The target is peptidyl-prolyl cis-trans isomerase FKBP1A.

Target sequence: MGVQVETISSGDGRTFPKRGQTCVVHYTGMLEDGKKFDSSRDRNKPFKFTLGKQEVIRGWEEGVAQMSVGQRAKLIISPDYAYGATGHPGIIPPHATLVFDVELLKLE

Starting antibody Fv, with the heavy and light chains each numbered sequentially: VH: EVQLQQSGPELVKPGASVKISCKTSGYLSRSSGFYWVKQSLGKSLEWIGGNLLMFDLATYKQFFKGKATLTVDKSSSTAYMELRSLTSEDSAVYYCARTGSGDDDGKEFWGQGTSVTVSS VL: DIVMTQSQKFMSTSVGDRVSVTCKSSQNIKNALAWYQQKPGQSPKALIYSASNRISGVPDHFTGSGSGTDFTLTISNVQSADLAEYFCQQRSGSGMTFGGGTKLEIK

The predicted pose of the binder on its target:
């Protein structure tokens, strides 16, 4: 499995994102050792993306699709669902497993 | 094959700003990113910073914070670097590069370089 | 910053020889090292990632080895087209830094 979804706080359990809907989230992105590389919470501005538009890495596409509105979850994303063997020089190491703390705030 | 086309050479005066473009051909994956490198004459390569395509945040080497601004226009598949308050020390060739993804994982694609010459 | 040191600034060799370009990091970077080739007048070209993984399309006479702090790019059966400068680069997530380069001249 390329993404593992571990619930931190439950959502409504019935309203799930569909392809074409805009997901409004807060997230904190970390390396496997817990080192943060980015967070929308530090900017106090939610992040938006449209599911199915290739705007986010595959681990987010599949992981957030499993979340209901209001849910907060840890997404544990294997390299092949993230930045792969290359990583992103200077930010994401090669072969990095990523951990995202994601809260699905609403759908638009 | 993926190619990165950078904007042409710049000859500018001290104190000016320049904005270098870097347009990628082909598909621009969500797992890709751009980064920028400075090469002064006869010297090694210096990483300036980069963008992850997924997010709206650039990451910079500390020395280049305040000097460079890195952005990406996803709709045109073009990365930009703006250099401000130019001095002769900013004279260099600037390269953009992007990472591959999917079938191109492990590959890197580099632009042809943009020469910036700062002279009075 | 993680300092990458290439102690050999210049190397001279002949077609058919075997040469080794060395690179040392100031701290353990595991295998998060890449090798680049820059021919005169051209942009850098990535050869090796993750210390030993040859990028598709790179000739098999380029071999990367090492881990931790000590890394080597070996060029076997050197060809005239291998005239270039070679750079190592760390990418362990503590920023990205390059070595100072090693210019390979072919007699």
């Amino acid at each position: 499995m390329g993404v593992q979804v571990e619930t931190i706080s439950s959502g409504d359990g019935r309203t799930f994102p569909k392809r074409g809907q805009t997901c409004v989230v807060h997230y904190t992105g970390m390396l496997e050792d817990g080192k943060k590389f980015d967070s929308s919470r530090d900017r106090n501005k939610p992040f938006k993306f449209t599911l199915g538009k290739q705007e986010v890495i595959r681990g987010w596409e599949e992981g957030v699709a499993q979340m209901s509105v209001g849910q907060r979850a840890k997404l544990i994303i294997s390299p092949d669902y993230a930045y792969g063997a290359t990583g992103h020089p200077g930010i994401i190491p090669p072969h990095a497993t990523l951990v995202f703390d994601v809260e699905l705030l609403k759908l638009e | 094959e993926v190619q990165l086309q950078q904007s042409g050479p710049e000859l500018v005066k001290p104190g000016a700003s320049v904005k270098i473009s870097c347009k990628t051909s082909g598909y621009l994956s969500r797992s890709s990113g751009f980064y920028w490198v400075k090469q002064s004459l006869g010297k090694s390569l210096e990483w300036i910073g980069g963008n992850l395509l997924m997010f709206d945040l650039a990451t910079y080497k500390q020395f280049f914070k305040g000097k460079a601004t890195l952005t990406v226009d996803k709709s045109s598949s073009t990365a930009y670097m703006e250099l401000r308050s130019l001095t002769s020390e900013d004279s260099a060739v600037y390269y953009c590069a992007r990472t591959g993804s999917g079938d191109d994982d492990g590959k890197e694609f580099w632009g042809q370089g943009t020469s910036v010459t700062v002279s009075s | 910053d993680i300092v990458m040191t290439q102690s050999q600034k210049f190397m001279s060799t002949s077609v058919g020889d075997r040469v080794s370009v060395t690179c040392k990091s100031s701290q353990n970077i595991k295998n998060a090292l890449a090798w680049y080739q820059q021919k005169p007048g051209q942009s850098p070209k990535a050869l090796i990632y993750s210390a030993s993984n040859r990028i598709s399309g790179v000739p098999d006479h380029f071999t990367g080895s090492g881990s931790g702090t000590d890394f080597t790019l070996t060029i076997s059966n050197v060809q005239s087209a291998d005239l270039a400068e070679y750079f190592c680069q760390q990418r362990s997530g503590s920023g990205m830094t390059f070595g100072g380069g090693t210019k390979l001249e072919i007699k």

The binding verdicts here come from assessing interfaces in predicted structures, so both structures and outcomes are computed, not measured.

Heavy Phe34Ile is predicted to have no effect on binding. This CDR-H1 position loses its backbone hydrogen bond to target His88, and the isoleucine only grazes that residue. Small contact gains and losses elsewhere may balance out. The starting design remains the baseline.

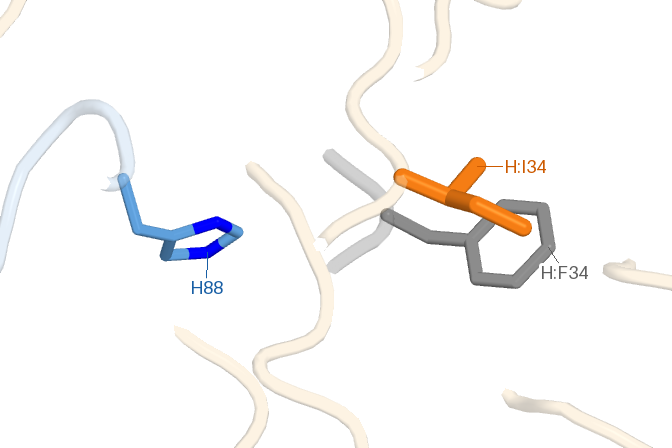
Heavy Phe34Ile beside target His88, with the old side chain gray, the new one orange and target residues blue. In every panel, a dashed line is a polar contact in that particular model; only those that persist from model to model count as bonds in the text.

For heavy Arg30Leu + heavy Ser31Gln + heavy Gly106Asn + light Met96His, the predicted interface is likely worse than the baseline's. In CDR-H1, heavy Arg30 packs on target Gln54, Val56 and Ile57 and hydrogen-bonds to the Val56 backbone, whereas leucine packs only on Glu55. Heavy Gln31 settles against target Ile57, and heavy Asn106 in CDR-H3 keeps the backbone bond to target Thr86. In CDR-L3, light His96 stays on target Pro89 and adds packing and a hydrogen bond at Gly90. No single change can be blamed, and all are dropped.

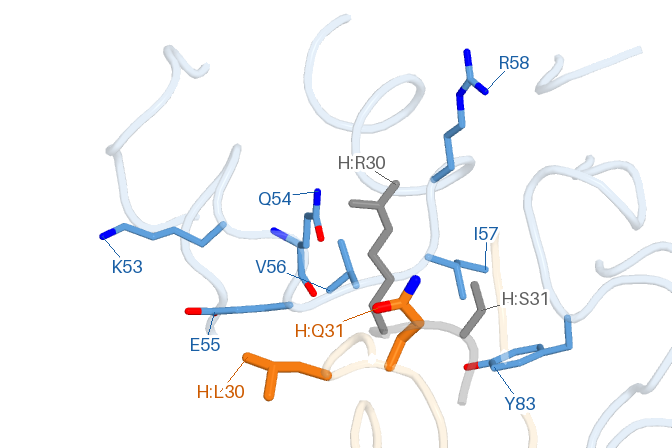
Heavy Arg30Leu + heavy Ser31Gln near target Gln54, Glu55, Val56 and Ile57.

Heavy Arg30Glu appears inconsequential for predicted binding. Glutamate gives up the hydrogen bond to target Val56 and the packing on Gln54, but lies against Glu55, Val56 and Ile57. Since reversing the charge is tolerated, a positive charge seems unnecessary here. The baseline keeps arginine.

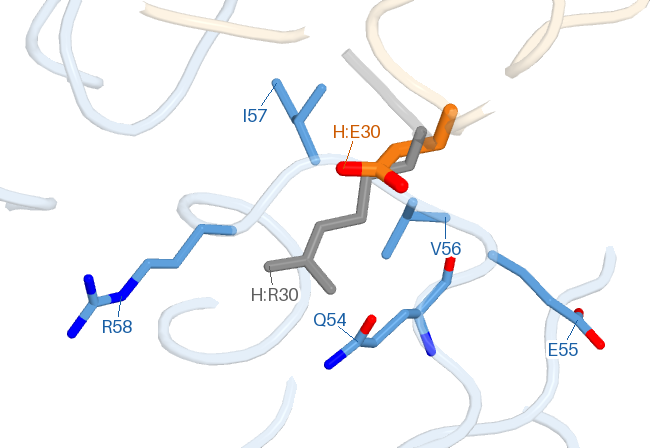
Heavy Arg30Glu with target Gln54 through Arg58.

Let's talk about heavy Met54Phe. It hurts modelled binding. This CDR-H2 methionine packs on target Val56, Ile57 and Trp60. Phenylalanine keeps the first two and adds Phe47 and Glu55 but loses Trp60, while neighbouring heavy Phe55 loses target Phe47. A flexible chain probably fits this hydrophobic pocket better than a second rigid ring, so methionine stays.

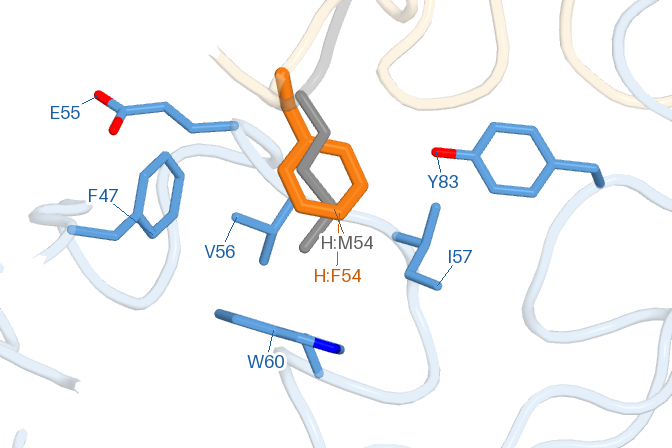
Heavy Met54Phe among target Phe47, Glu55, Val56, Ile57 and Trp60.

Heavy Leu57Ile is expected to leave binding unchanged. The CDR-H2 leucine only brushes target Asp38 and Arg43, and isoleucine packs on Asp38. The two have the same size and nonpolar character, which may be why the branching matters little. Leucine is retained.

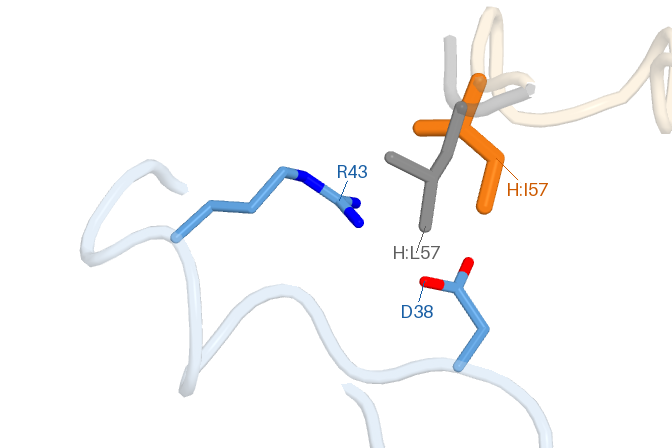
Heavy Leu57Ile beside target Asp38 and Arg43.

The modelled interface of light Ser92Glu is likely on a par with the baseline's. Both serine and glutamate at this CDR-L3 position make only glancing contact with target Pro93. The new charge finds no partner on the target, and the change is not kept.

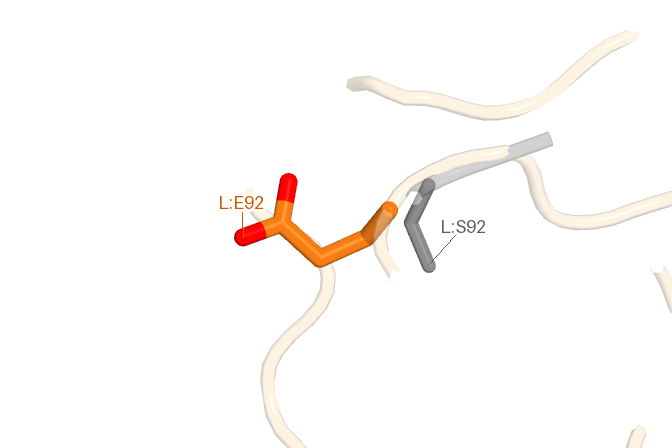
Light Ser92Glu, with no target residue close enough to be drawn.

Heavy Phe55Tyr appears detrimental to predicted binding. The CDR-H2 phenylalanine sits in an aromatic pocket formed by target Tyr27, Phe47, Trp60 and Phe100. Tyrosine keeps Tyr27 and Phe100 and picks up Phe37, but leaves Phe47 and Trp60. Its hydroxyl makes no hydrogen bond to the target, and burying an unpaired polar group is a plausible cost. Phenylalanine stays.

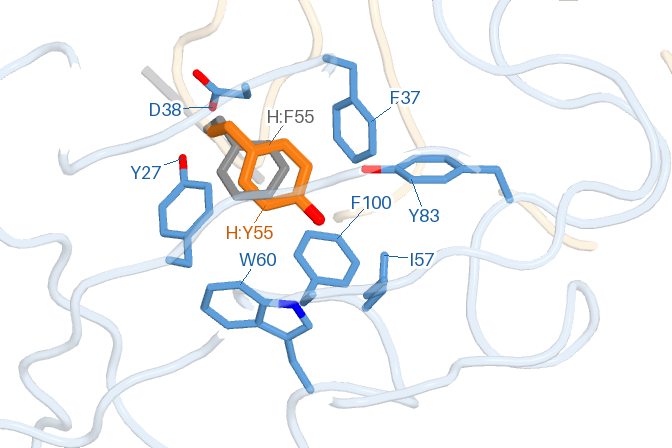
Heavy Phe55Tyr among target Tyr27, Phe37, Trp60 and Phe100.

Next is light Ser50Gln. It doesn't change predicted binding. Serine in CDR-L2 skims target Ala85, Pro94 and His95, and the longer glutamine packs on Pro94. That peripheral contact seems to be worth little, and the baseline stands.

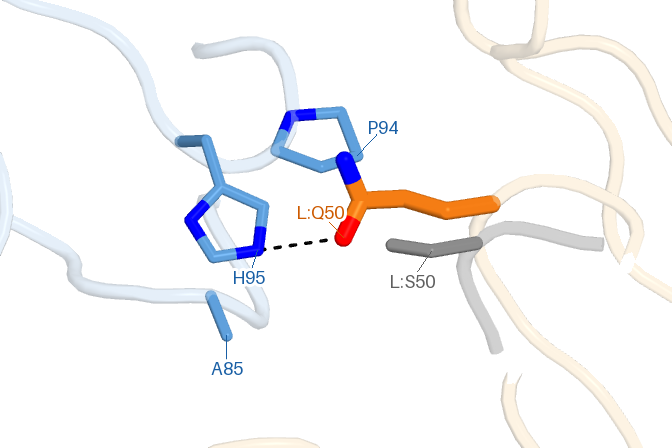
Light Ser50Gln near target Ala85, Pro94 and His95.

Light Gly93Leu is predicted to improve binding. With no side chain, this CDR-L3 glycine hardly reaches target Gly90, Ile91 and Pro93. Leucine packs on target Leu31, Ile91 and Pro93, and covering this nonpolar patch is the likely source of the gain. Elsewhere, heavy Phe55 trades target Phe47 for Phe37 and Tyr83, and heavy Phe34 loses its bond to target His88. This mutant becomes the baseline.

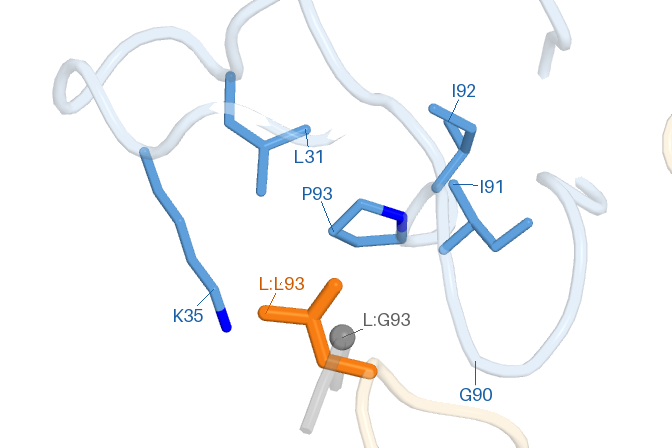
Light Gly93Leu with target Leu31, Ile91 and Pro93.

For heavy Ser31Ala, the computed interface is likely better than the baseline's. Both side chains pack on target Ile57, so removing a hydroxyl may simply suit that hydrophobic neighbour. There are also more distant shifts: heavy Gly102 gains a backbone bond with target Ala82 and light Ser50 bonds to target His95, while heavy Asp105 loses contacts with target Gly84 and Ala85. The alanine is carried forward into a new baseline.

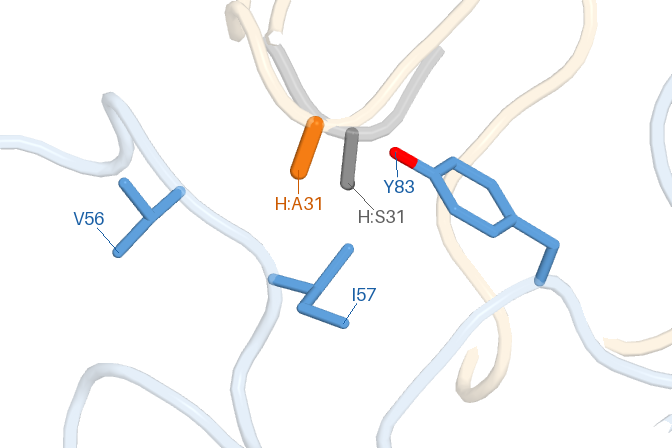
Heavy Ser31Ala beside target Val56, Ile57 and Tyr83.

Heavy Asp103Ser appears to make no difference to modelled binding. This CDR-H3 position has only a marginal contact with target Asp80 before and after. Removing a negative charge near another might be expected to help, but the two are probably too loosely associated for it to matter. Aspartate stays.

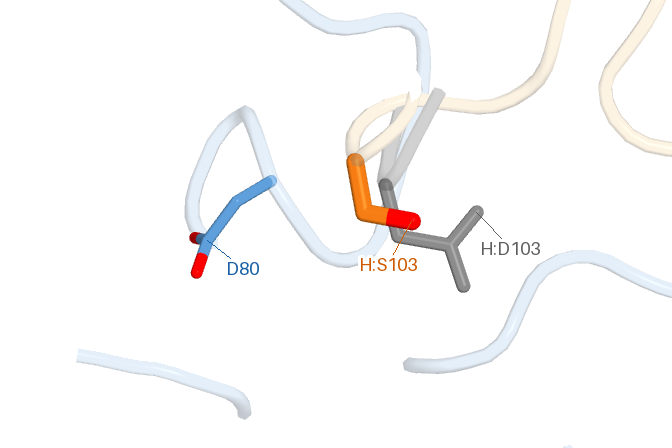
Heavy Asp103Ser near target Asp80.

Let's talk about light Arg91Asn. It leaves predicted binding where it is. In the current baseline, this CDR-L3 arginine packs on target Thr86. Asparagine hydrogen-bonds to the Thr86 backbone and packs on Pro89 and Pro94. The richer set of contacts brings no clear gain, and the mutant is not adopted.

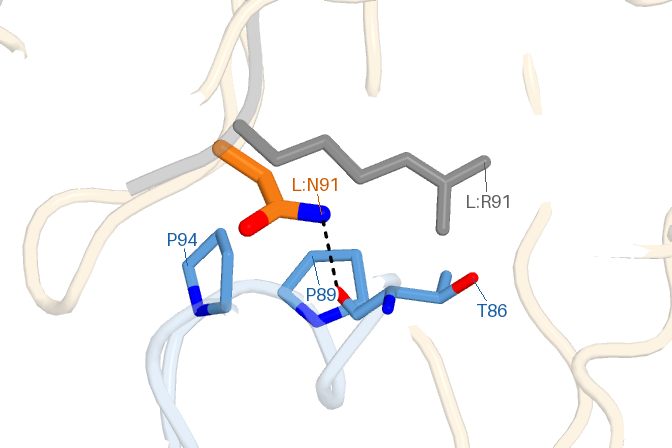
Light Arg91Asn with target Thr86, Pro89 and Pro94.

Heavy Phe55Ile is predicted to weaken binding. Phenylalanine now packs on target Tyr27, Phe37, Asp38, Tyr83 and Phe100. Isoleucine keeps Tyr27 and Asp38 and reaches Phe47, but loses the other aromatic partners. Together with the tyrosine mutant, this suggests that the pocket prefers a ring that is wholly nonpolar. The change is dropped.

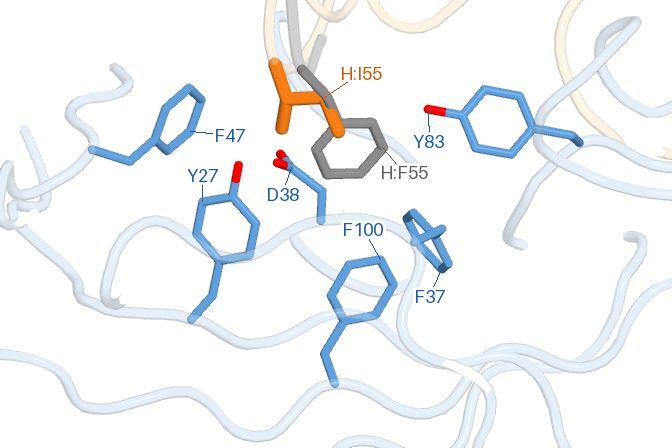
Heavy Phe55Ile among target Tyr27, Phe37, Asp38, Phe47, Tyr83 and Phe100.

The predicted interface for heavy Tyr27Asn is likely equal to the baseline's. The CDR-H1 tyrosine hydrogen-bonds to the backbone of target Lys53 and packs on Gln54, while asparagine makes no consistent target contact. Heavy Asp105 regains a bond to the target Ala85 backbone. Either that compensates or the tyrosine's contacts contribute little. The baseline is unchanged.

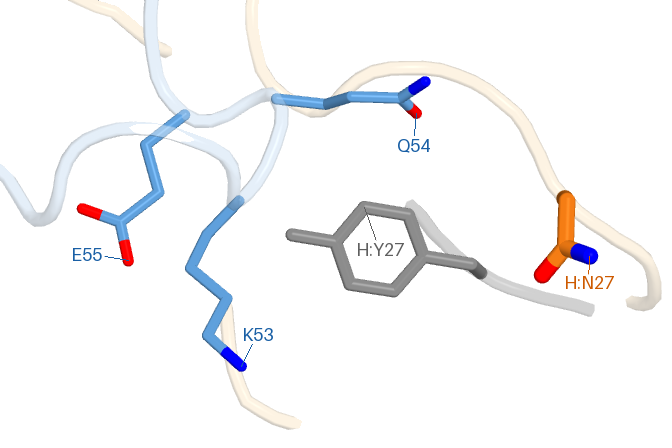
Heavy Tyr27Asn near target Lys53, Gln54 and Glu55.

Heavy Thr99Glu + heavy Ser101Thr + heavy Glu108Asp + light Arg91Asn appears beneficial to predicted binding. In CDR-H3, heavy Thr99 only grazes target Thr86, whereas glutamate packs on His88 and hydrogen-bonds to it, a natural pairing of carboxylate and imidazole. Heavy Thr101 remains at the fringe of target Ala82 and Tyr83, and heavy position 108 has no lasting target contact either way. Light Asn91 again bonds to the target Thr86 backbone and packs on Pro89, and heavy Ala31 gains a backbone bond to target Tyr83.

Light Arg91Asn alone is neutral on the same baseline, so the gain seems to need at least one heavy change. The glutamate is a plausible contributor, but no mutant isolates it. All four changes enter the baseline.

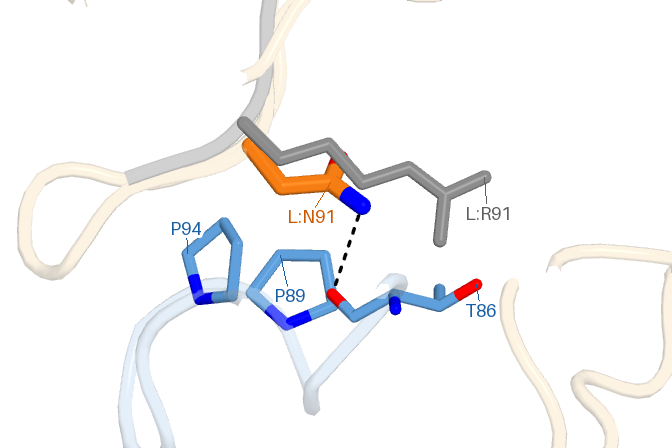
Light Arg91Asn with target Thr86, Pro89 and Pro94.

Consider light Met96Val. It hurts predicted binding severely. Both side chains pack on target Pro89, so the local contact does not explain the size of the drop. The pose shifts: heavy Ser29 and Arg30 lose hydrogen bonds to target Gln54 and heavy Ala31 leaves target Val56, while heavy Phe34, Tyr35 and Trp47 gain contacts along target His88 to Gly90. The long methionine may help seat the whole Fv in a way that short, branched valine cannot. Methionine is kept.

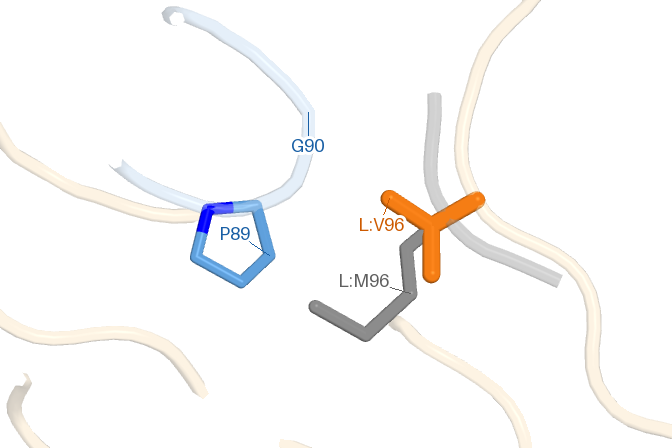
Light Met96Val beside target Pro89 and Gly90, with the old binder laid onto the new pose.

Heavy Leu57Asn is expected to weaken binding. In this baseline, leucine packs on target Asp38 and Ile91. Asparagine hydrogen-bonds to Asp38 and packs on Arg43 but gives up Ile91, and heavy Phe55 loses target Tyr83. Since isoleucine is tolerated on the starting design, nonpolar bulk seems more useful here than a hydrogen bond. Leucine stays.

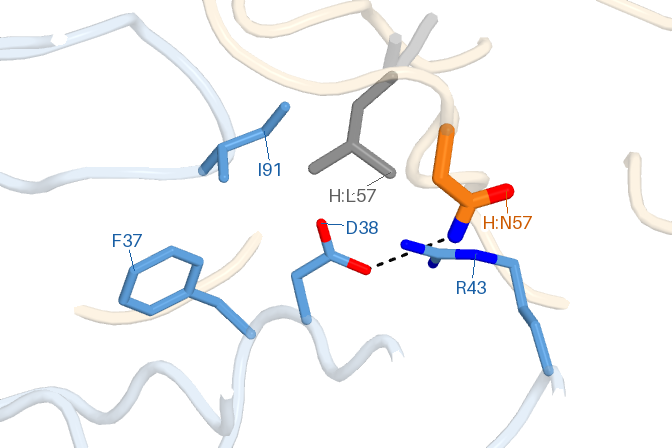
Heavy Leu57Asn among target Phe37, Asp38, Arg43 and Ile91.

For heavy Gly102Ser, the modelled interface likely matches the baseline's. The CDR-H3 glycine makes a backbone-to-backbone hydrogen bond with target Ala82. Serine instead packs on target Asp80 and bonds to its backbone, and heavy Ala31 loses its bond to target Tyr83. The exchange looks roughly even, and glycine is retained.

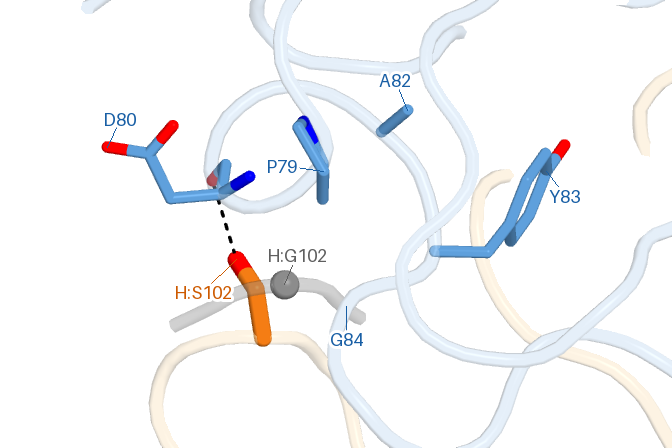
Heavy Gly102Ser near target Pro79, Asp80, Ala82, Tyr83 and Gly84.

The best design overall carries heavy Ser31Ala + heavy Thr99Glu + heavy Ser101Thr + heavy Glu108Asp + light Arg91Asn + light Gly93Leu. It is predicted to bind far better than the starting design, and its interface is modelled with confidence.

Final sequence: VH: EVQLQQSGPELVKPGASVKISCKTSGYLSRASGFYWVKQSLGKSLEWIGGNLLMFDLATYKQFFKGKATLTVDKSSSTAYMELRSLTSEDSAVYYCAREGTGDDDGKDFWGQGTSVTVSS VL: DIVMTQSQKFMSTSVGDRVSVTCKSSQNIKNALAWYQQKPGQSPKALIYSASNRISGVPDHFTGSGSGTDFTLTISNVQSADLAEYFCQQNSLSGMTFGGGTKLEIK

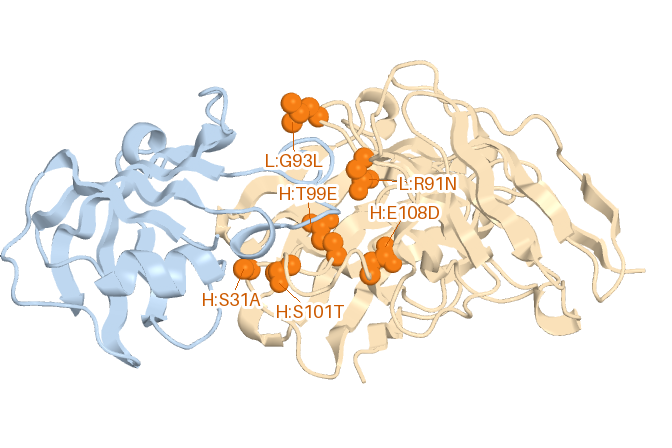
The whole final complex, with the target pale blue, the binder pale orange and side chains that differ from the start as orange spheres.

Against FKBP1A, the predictions favor a hydrophobic CDR-H2 in the target's aromatic pocket. That means phenylalanine at heavy 55 against target Tyr27, Phe37, Tyr83 and Phe100, flexible methionine at heavy 54 against target Val56, Ile57 and Trp60, and an aliphatic side chain at heavy 57 by target Asp38 and Ile91. Heavy Leu52 also packs on target Tyr83, His88 and Ile91, though no mutant tests it. Nearby, alanine is preferred to serine at heavy 31, next to target Ile57.

Along the target loop from Thr86 to Pro94, the predictions favor leucine at light 93 to cover target Leu31, Ile91 and Pro93, and methionine at light 96 against target Pro89. Heavy Glu99 and light Asn91 supply hydrogen bonds to target His88 and Thr86, but are supported only as part of a combined change.

The substitutions to avoid, on these predictions, are tyrosine or isoleucine at heavy 55, phenylalanine at heavy 54, asparagine at heavy 57 and above all valine at light 96. The single changes tried at heavy 27, 30, 34, 102 and 103 and at light 50 and 92 make little computed difference. An extra contact or hydrogen bond is no guarantee of better predicted binding here, and well-fitted nonpolar side chains are the more dependable choice.